Mutating a minibinder against a bacterial amidase

The target is a bacterial N-acetylmuramoyl-L-alanine amidase.

Target sequence: MQLRKETEKIVIHCTATRADQEVNADIVKKWHIQRGFRTIGYHFLINRDGEIETGRDIEEVGAHAYGHNSTSIGVALAGGLDPNGKSADNYTDIQWDILRELLEDLVEQYPGVEIVGHNELSKKDCPCFDVQKWRDENRI

Starting binder sequence: ERIFKIFKDALKKLDKTVTYTEKLVEKDGEDYLAFTNTKTGKTFKMNLEAEDDNSLADSKGNVYQVIDGKLVKIN

Nothing here is measured: all structures and outcomes are computed predictions.

1. Would you expect V25→I + A57→V to destabilise the binder–target complex? No, the complex is likely stabilised. Binder A57 only grazes target G36, whereas the larger valine rests against it. Position 25 makes no lasting contact either way. Binder N47 gains a hydrogen bond to the backbone of target R35, and binder E49 reaches target H64 and H118. Neither mutation can be credited alone, and both enter the baseline.

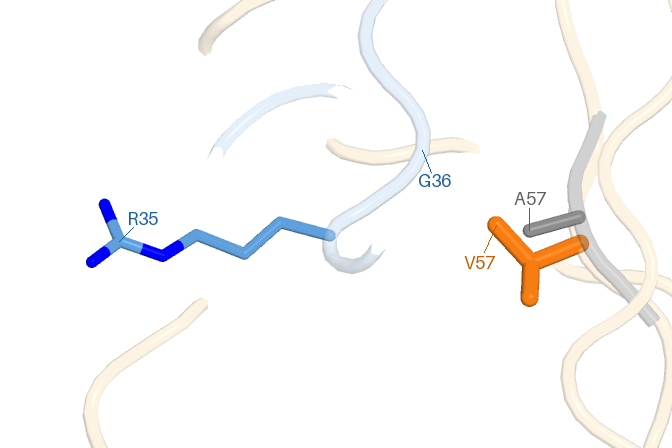
A57→V near target R35 and G36, with the old side chain gray, the new one orange and target residues blue. Here and below, any dashes link polar atoms that lie close in one sampled model; the text follows the consensus of the predictions, so the two can differ.

2. Suppose L56→A were present: would this be a poorer binder? No, it is predicted to be a better one. The leucine has no steady contact, while the alanine just brushes target G36. Binder D53 gains a salt bridge to target R38, so trimming the side chain may let this stretch settle more favourably. The mutation is kept.

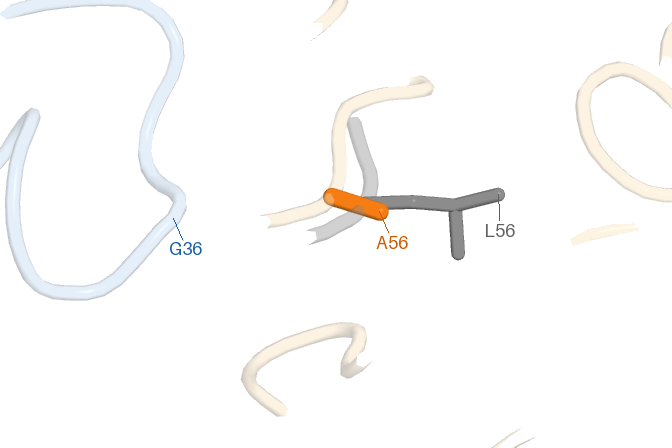
L56→A beside target G36.

3. Would A50→R + N75→H be a step backward? Yes, predicted binding worsens sharply. Arginine keeps the alanine's contact with target F37, and histidine adds packing with target I33 and a hydrogen bond to the R38 backbone. However, binder N47 loses its bond to target R35. Loop position 50 may suit a small residue, though either mutation could be responsible.

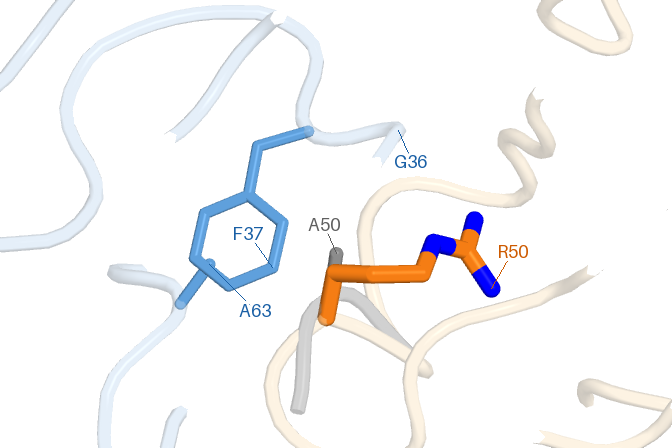
A50→R with target G36, F37 and A63.

4. Is E49→R + S55→T favourable or unfavourable for binding? Neither; it looks neutral in the model. Position 49 gives up its salt bridge to target K124 and brings a positive charge near target R35, but keeps its backbone bond to target N69 and lies against F37 and H64. Threonine preserves the serine's hydrogen bond to target G36 and adds packing with F37 and R38. Gains may offset losses, and the baseline stands.

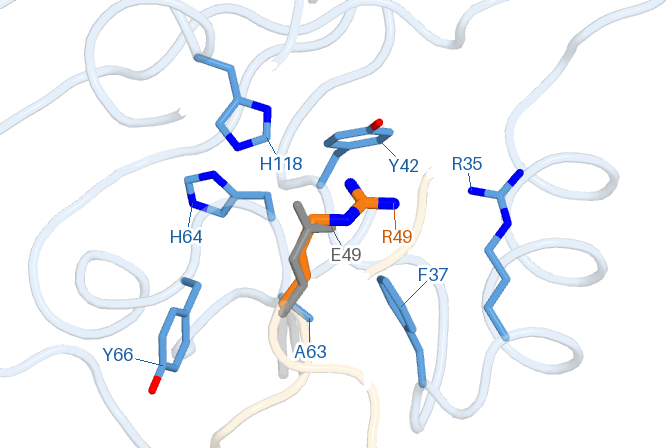
E49→R among target residues including R35, F37 and H64.

5. Is the E30→D + A50→Q candidate worse at binding than the baseline? Yes, it is predicted to be far worse. The shorter aspartate retains the salt bridge to target R35 but loses the packing there. Glutamine still touches target F37 and bonds to the G36 backbone, while binder L48 comes off target Y66. A longer residue at 50 may disturb the loop, but its effect is not isolated.

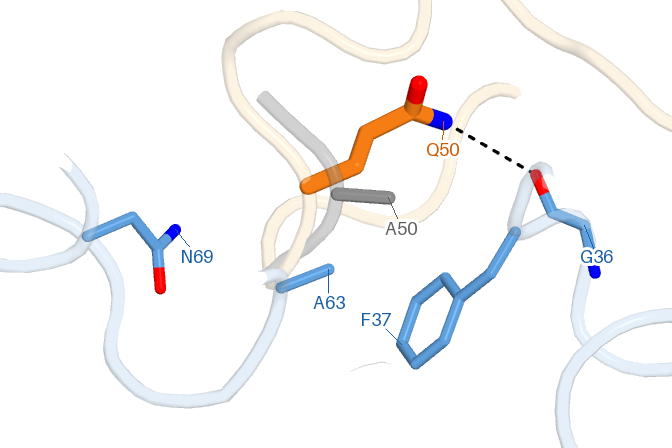
A50→Q with target G36, F37, A63 and N69.

6. Would you expect S55→H to destabilise the complex? Yes, it is likely much less stable. Histidine lies across target G36, F37 and R38 but lacks the serine's hydrogen bond to the G36 backbone. Binder D53 loses its salt bridge to target R38, and binder V57 and V63 lose packing. The ring probably crowds a site that suits a small hydroxyl side chain.

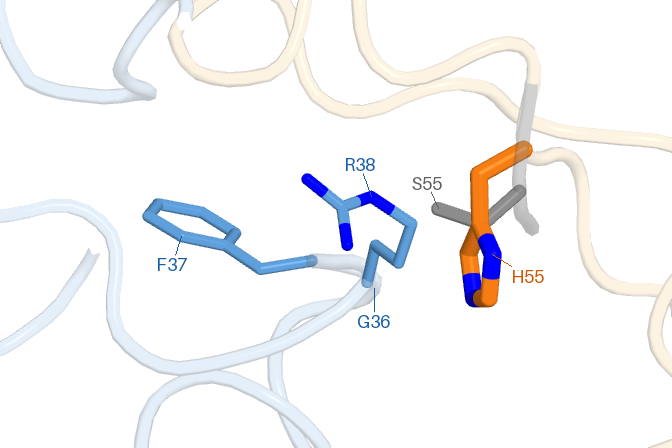
S55→H beside target G36, F37 and R38.

7. Suppose L48→M + D53→N were present: would the binder be poorer? Yes, it is expected to be much poorer. In the baseline, binder L48 rests on target Y66, and binder D53 pairs with target R38 and R56. The candidate cannot be placed reliably, so its contacts are unknown. Removing the charge facing those arginines is a plausible cause, although the methionine may contribute.

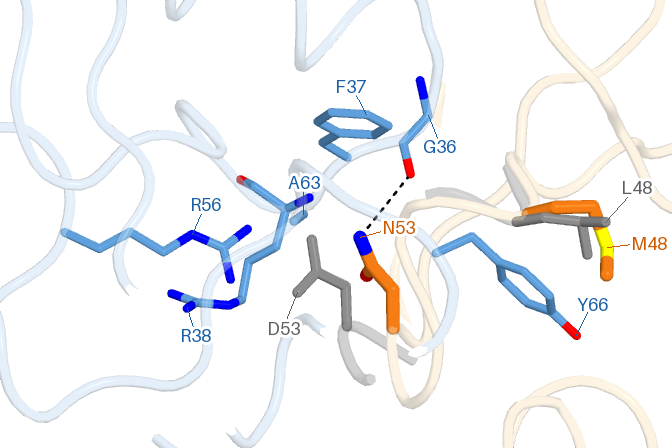
L48→M + D53→N with target residues including R38, R56 and Y66.

8. Would D53→K + I74→Y be a step backward? Yes, a large one, according to the prediction. Binder D53 and I74 both contact target R38 in the baseline, and no trustworthy arrangement emerges once they are replaced. Lysine would plausibly be repelled by the target arginines that attract aspartate. The tyrosine's share cannot be separated.

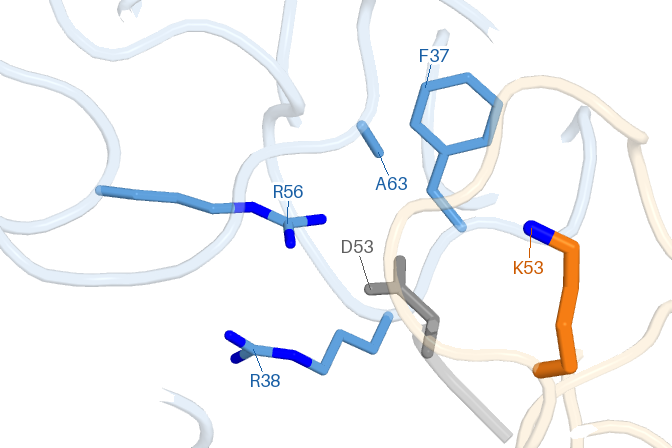
D53→K laid onto the baseline's pose, with target F37, R38, R56 and A63.

9. Is K16→P favourable or unfavourable? Neither; computed binding is about the same. This binder loop position has no persistent contact with the target as lysine or as proline, and it apparently tolerates a stiffer backbone. The mutation is not carried forward.

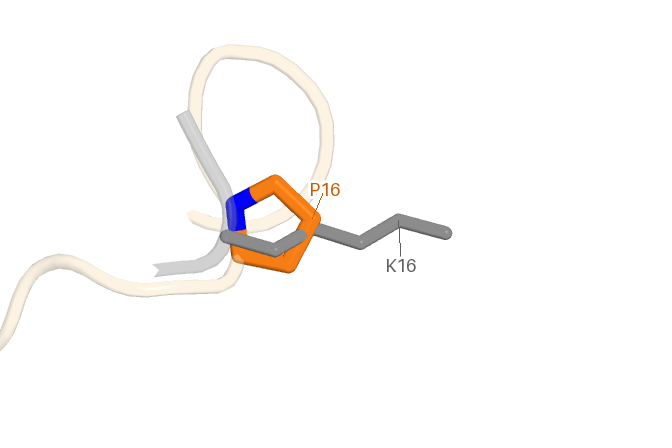
K16→P, with no target residue close enough to draw.

10. Does Y32→W + E51→R bind worse than the baseline? Yes, far worse in the model. Binder E51 hydrogen-bonds to target N69 and the G67 backbone, whereas arginine drops these bonds and engages only target Y66. Tryptophan touches target R35 more fully than tyrosine does, but binder E30 and V57 lose packing. The missing glutamate bonds may matter, though either mutation could do the damage.

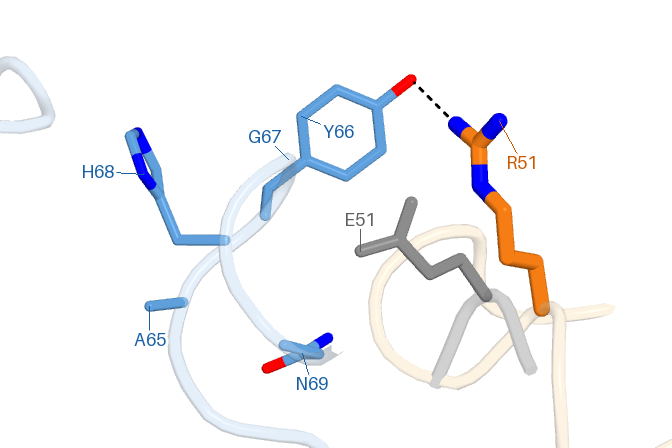
E51→R beside the target loop from A65 to N69.

11. Would you expect D53→L to destabilise the complex? Yes, it is likely to be greatly destabilised. Aspartate forms salt bridges with target R38 and R56 and a hydrogen bond to the R38 backbone. Leucine, similar in shape but nonpolar, holds no steady contact. The binder shifts, and its E51 leaves target Y66 and G67. This lone mutation suggests that the carboxylate anchors the loop.

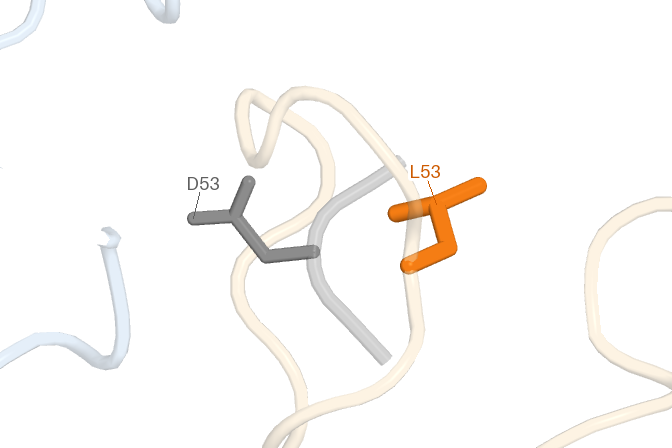
D53→L, with the old binder laid onto the new pose and no target residue near enough to draw.

12. Suppose D53→F were present: would this be a poorer binder? Yes, a far poorer one by prediction. The ring settles against target F37 and R38, and neighbouring binder D52 takes over the salt bridges to target R38 and R56, abandoning target Q2 and V61. Neither the packing nor the substitute acid appears to make up for D53.

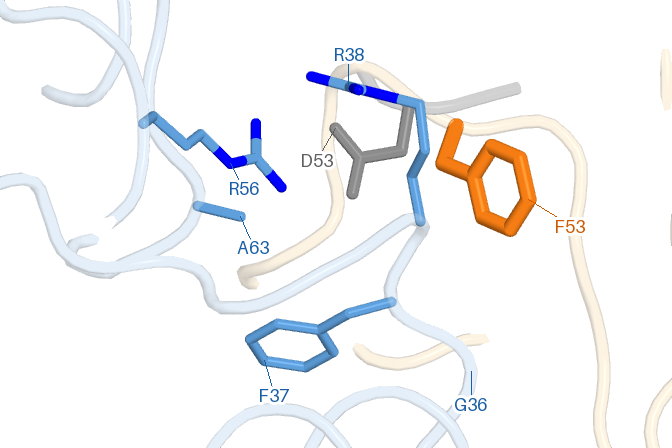
D53→F among target residues including F37, R38 and R56.

13. Would V57→A be a step backward? No, the prediction is more like standing still. Restoring alanine reduces the contact with target G36 to a graze, and binder E30 loses its salt bridge to target R35. Valine therefore seems dispensable in this background, although the baseline retains it.

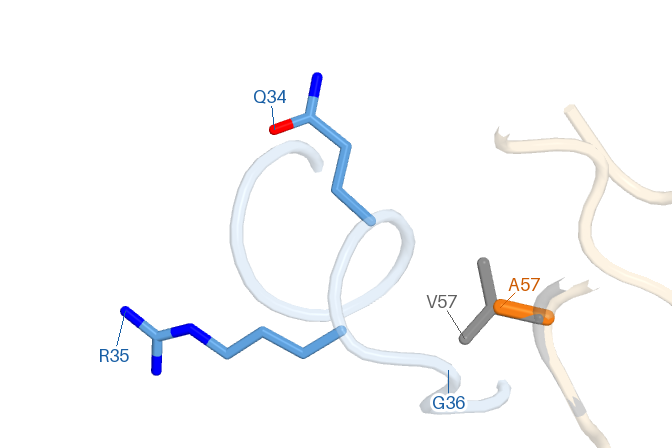
V57→A near target Q34, R35 and G36.

14. Is T17→S + K45→L favourable or unfavourable for binding? Favourable, as modelled. Neither loop position 17 nor strand position 45 holds a contact with the target, before or after. Elsewhere, binder Y32 and S55 gain hydrogen bonds to the backbones of target R35 and R38, respectively. The contacts do not reveal how the mutations bring this about. Both join the baseline.

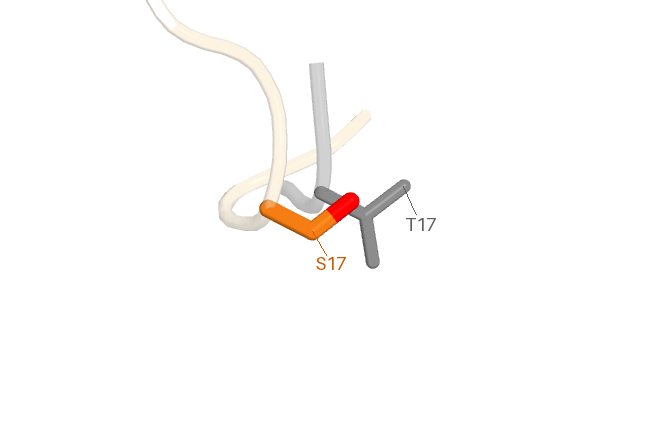
T17→S, with no target residue within drawing range.

15. Is the E51→G candidate worse at binding than the baseline? Yes, it is predicted to be worse. Glycine has no side chain to lean on target Y66 or bond with G67 and N69. Binder Y32, N47 and S55 also lose hydrogen bonds to the target backbone, perhaps because a more flexible loop loosens the wider interface.

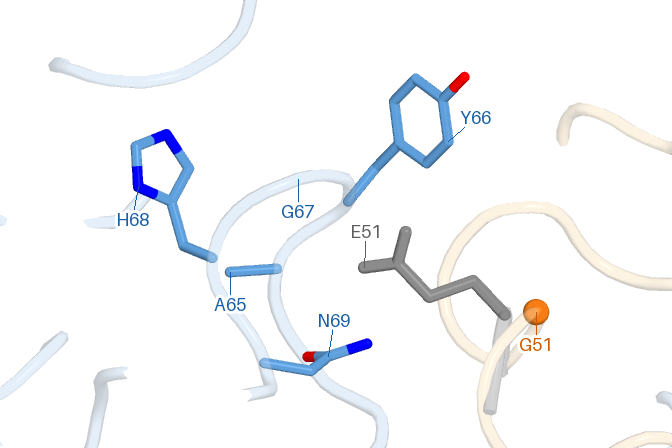
E51→G alongside target A65, Y66, G67, H68 and N69.

16. Would you expect D53→N + I74→F to destabilise the complex? Yes, the predicted loss is large. Asparagine keeps none of the aspartate's contacts with target R38 and R56. Phenylalanine retains the isoleucine's contact with target I33 but loses R38. The result fits a need for negative charge at 53, although position 74 may share the blame.

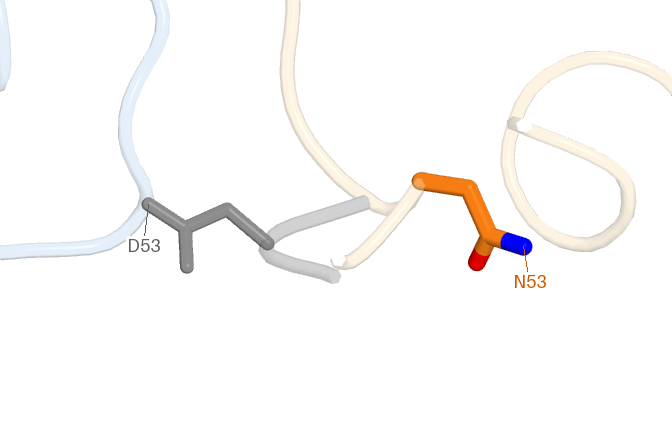
D53→N, with the old binder laid onto the new pose and no target residue close enough to show.

17. Suppose V63→F were present: would the binder be poorer? Yes, it is modelled as poorer. Valine sits against target I33 and G36, and phenylalanine also reaches F37 and R38. Meanwhile, binder D53 loses its salt bridge to target R38, binder S55 its packing there, and binder Y32 its bond to target R35. The extra bulk seems to displace more useful interactions.

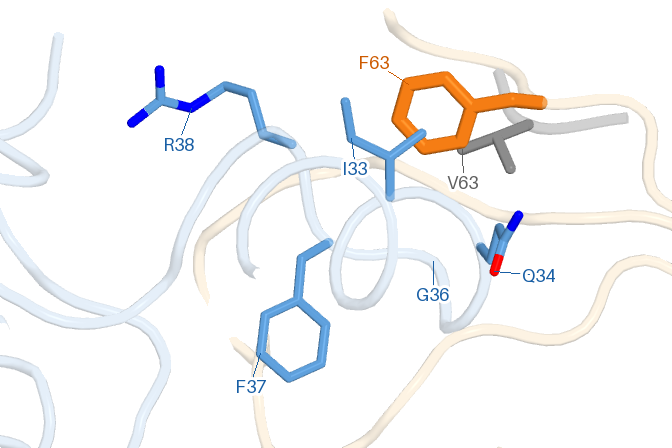
V63→F with target I33, Q34, G36, F37 and R38.

The best design overall is candidate 14, which carries T17→S + V25→I + K45→L + L56→A + A57→V and is predicted to bind far better than the starting binder.

Final sequence: ERIFKIFKDALKKLDKSVTYTEKLIEKDGEDYLAFTNTKTGKTFLMNLEAEDDNSAVDSKGNVYQVIDGKLVKIN

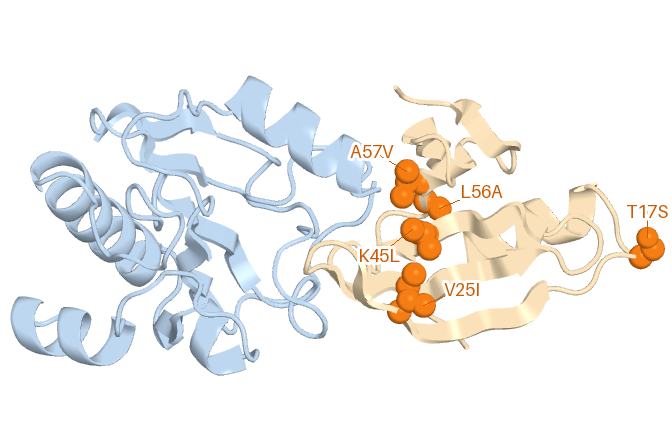
The final complex, with the target pale blue, the binder pale orange and side chains that differ from the start as orange spheres.

What does this target want from a binder? The predictions favour an acidic loop across binder positions 48 to 53. The clearest preference is for aspartate at 53, facing target R38 and R56, since every candidate that replaces it fares far worse. Glutamate is favoured at 51, where it meets target Y66, G67 and N69. Binder L48 and A50 supply packing against target Y66 and F37, and are best left as leucine and a small residue, though that evidence comes from paired mutations. The charge at 49 appears more negotiable.

Along the target stretch from I33 to R38, the predictions favour a small hydroxyl side chain at binder 55, a compact hydrophobic one at 63, and hydrogen bonds from binder Y32 and N47 to the target backbone. Alanine is preferred to leucine at 56, and mutations away from the interface can help too. They disfavour removing the acids at 51 and 53 or placing rings at 55 and 63, where touching more of the target comes at the cost of existing polar bonds.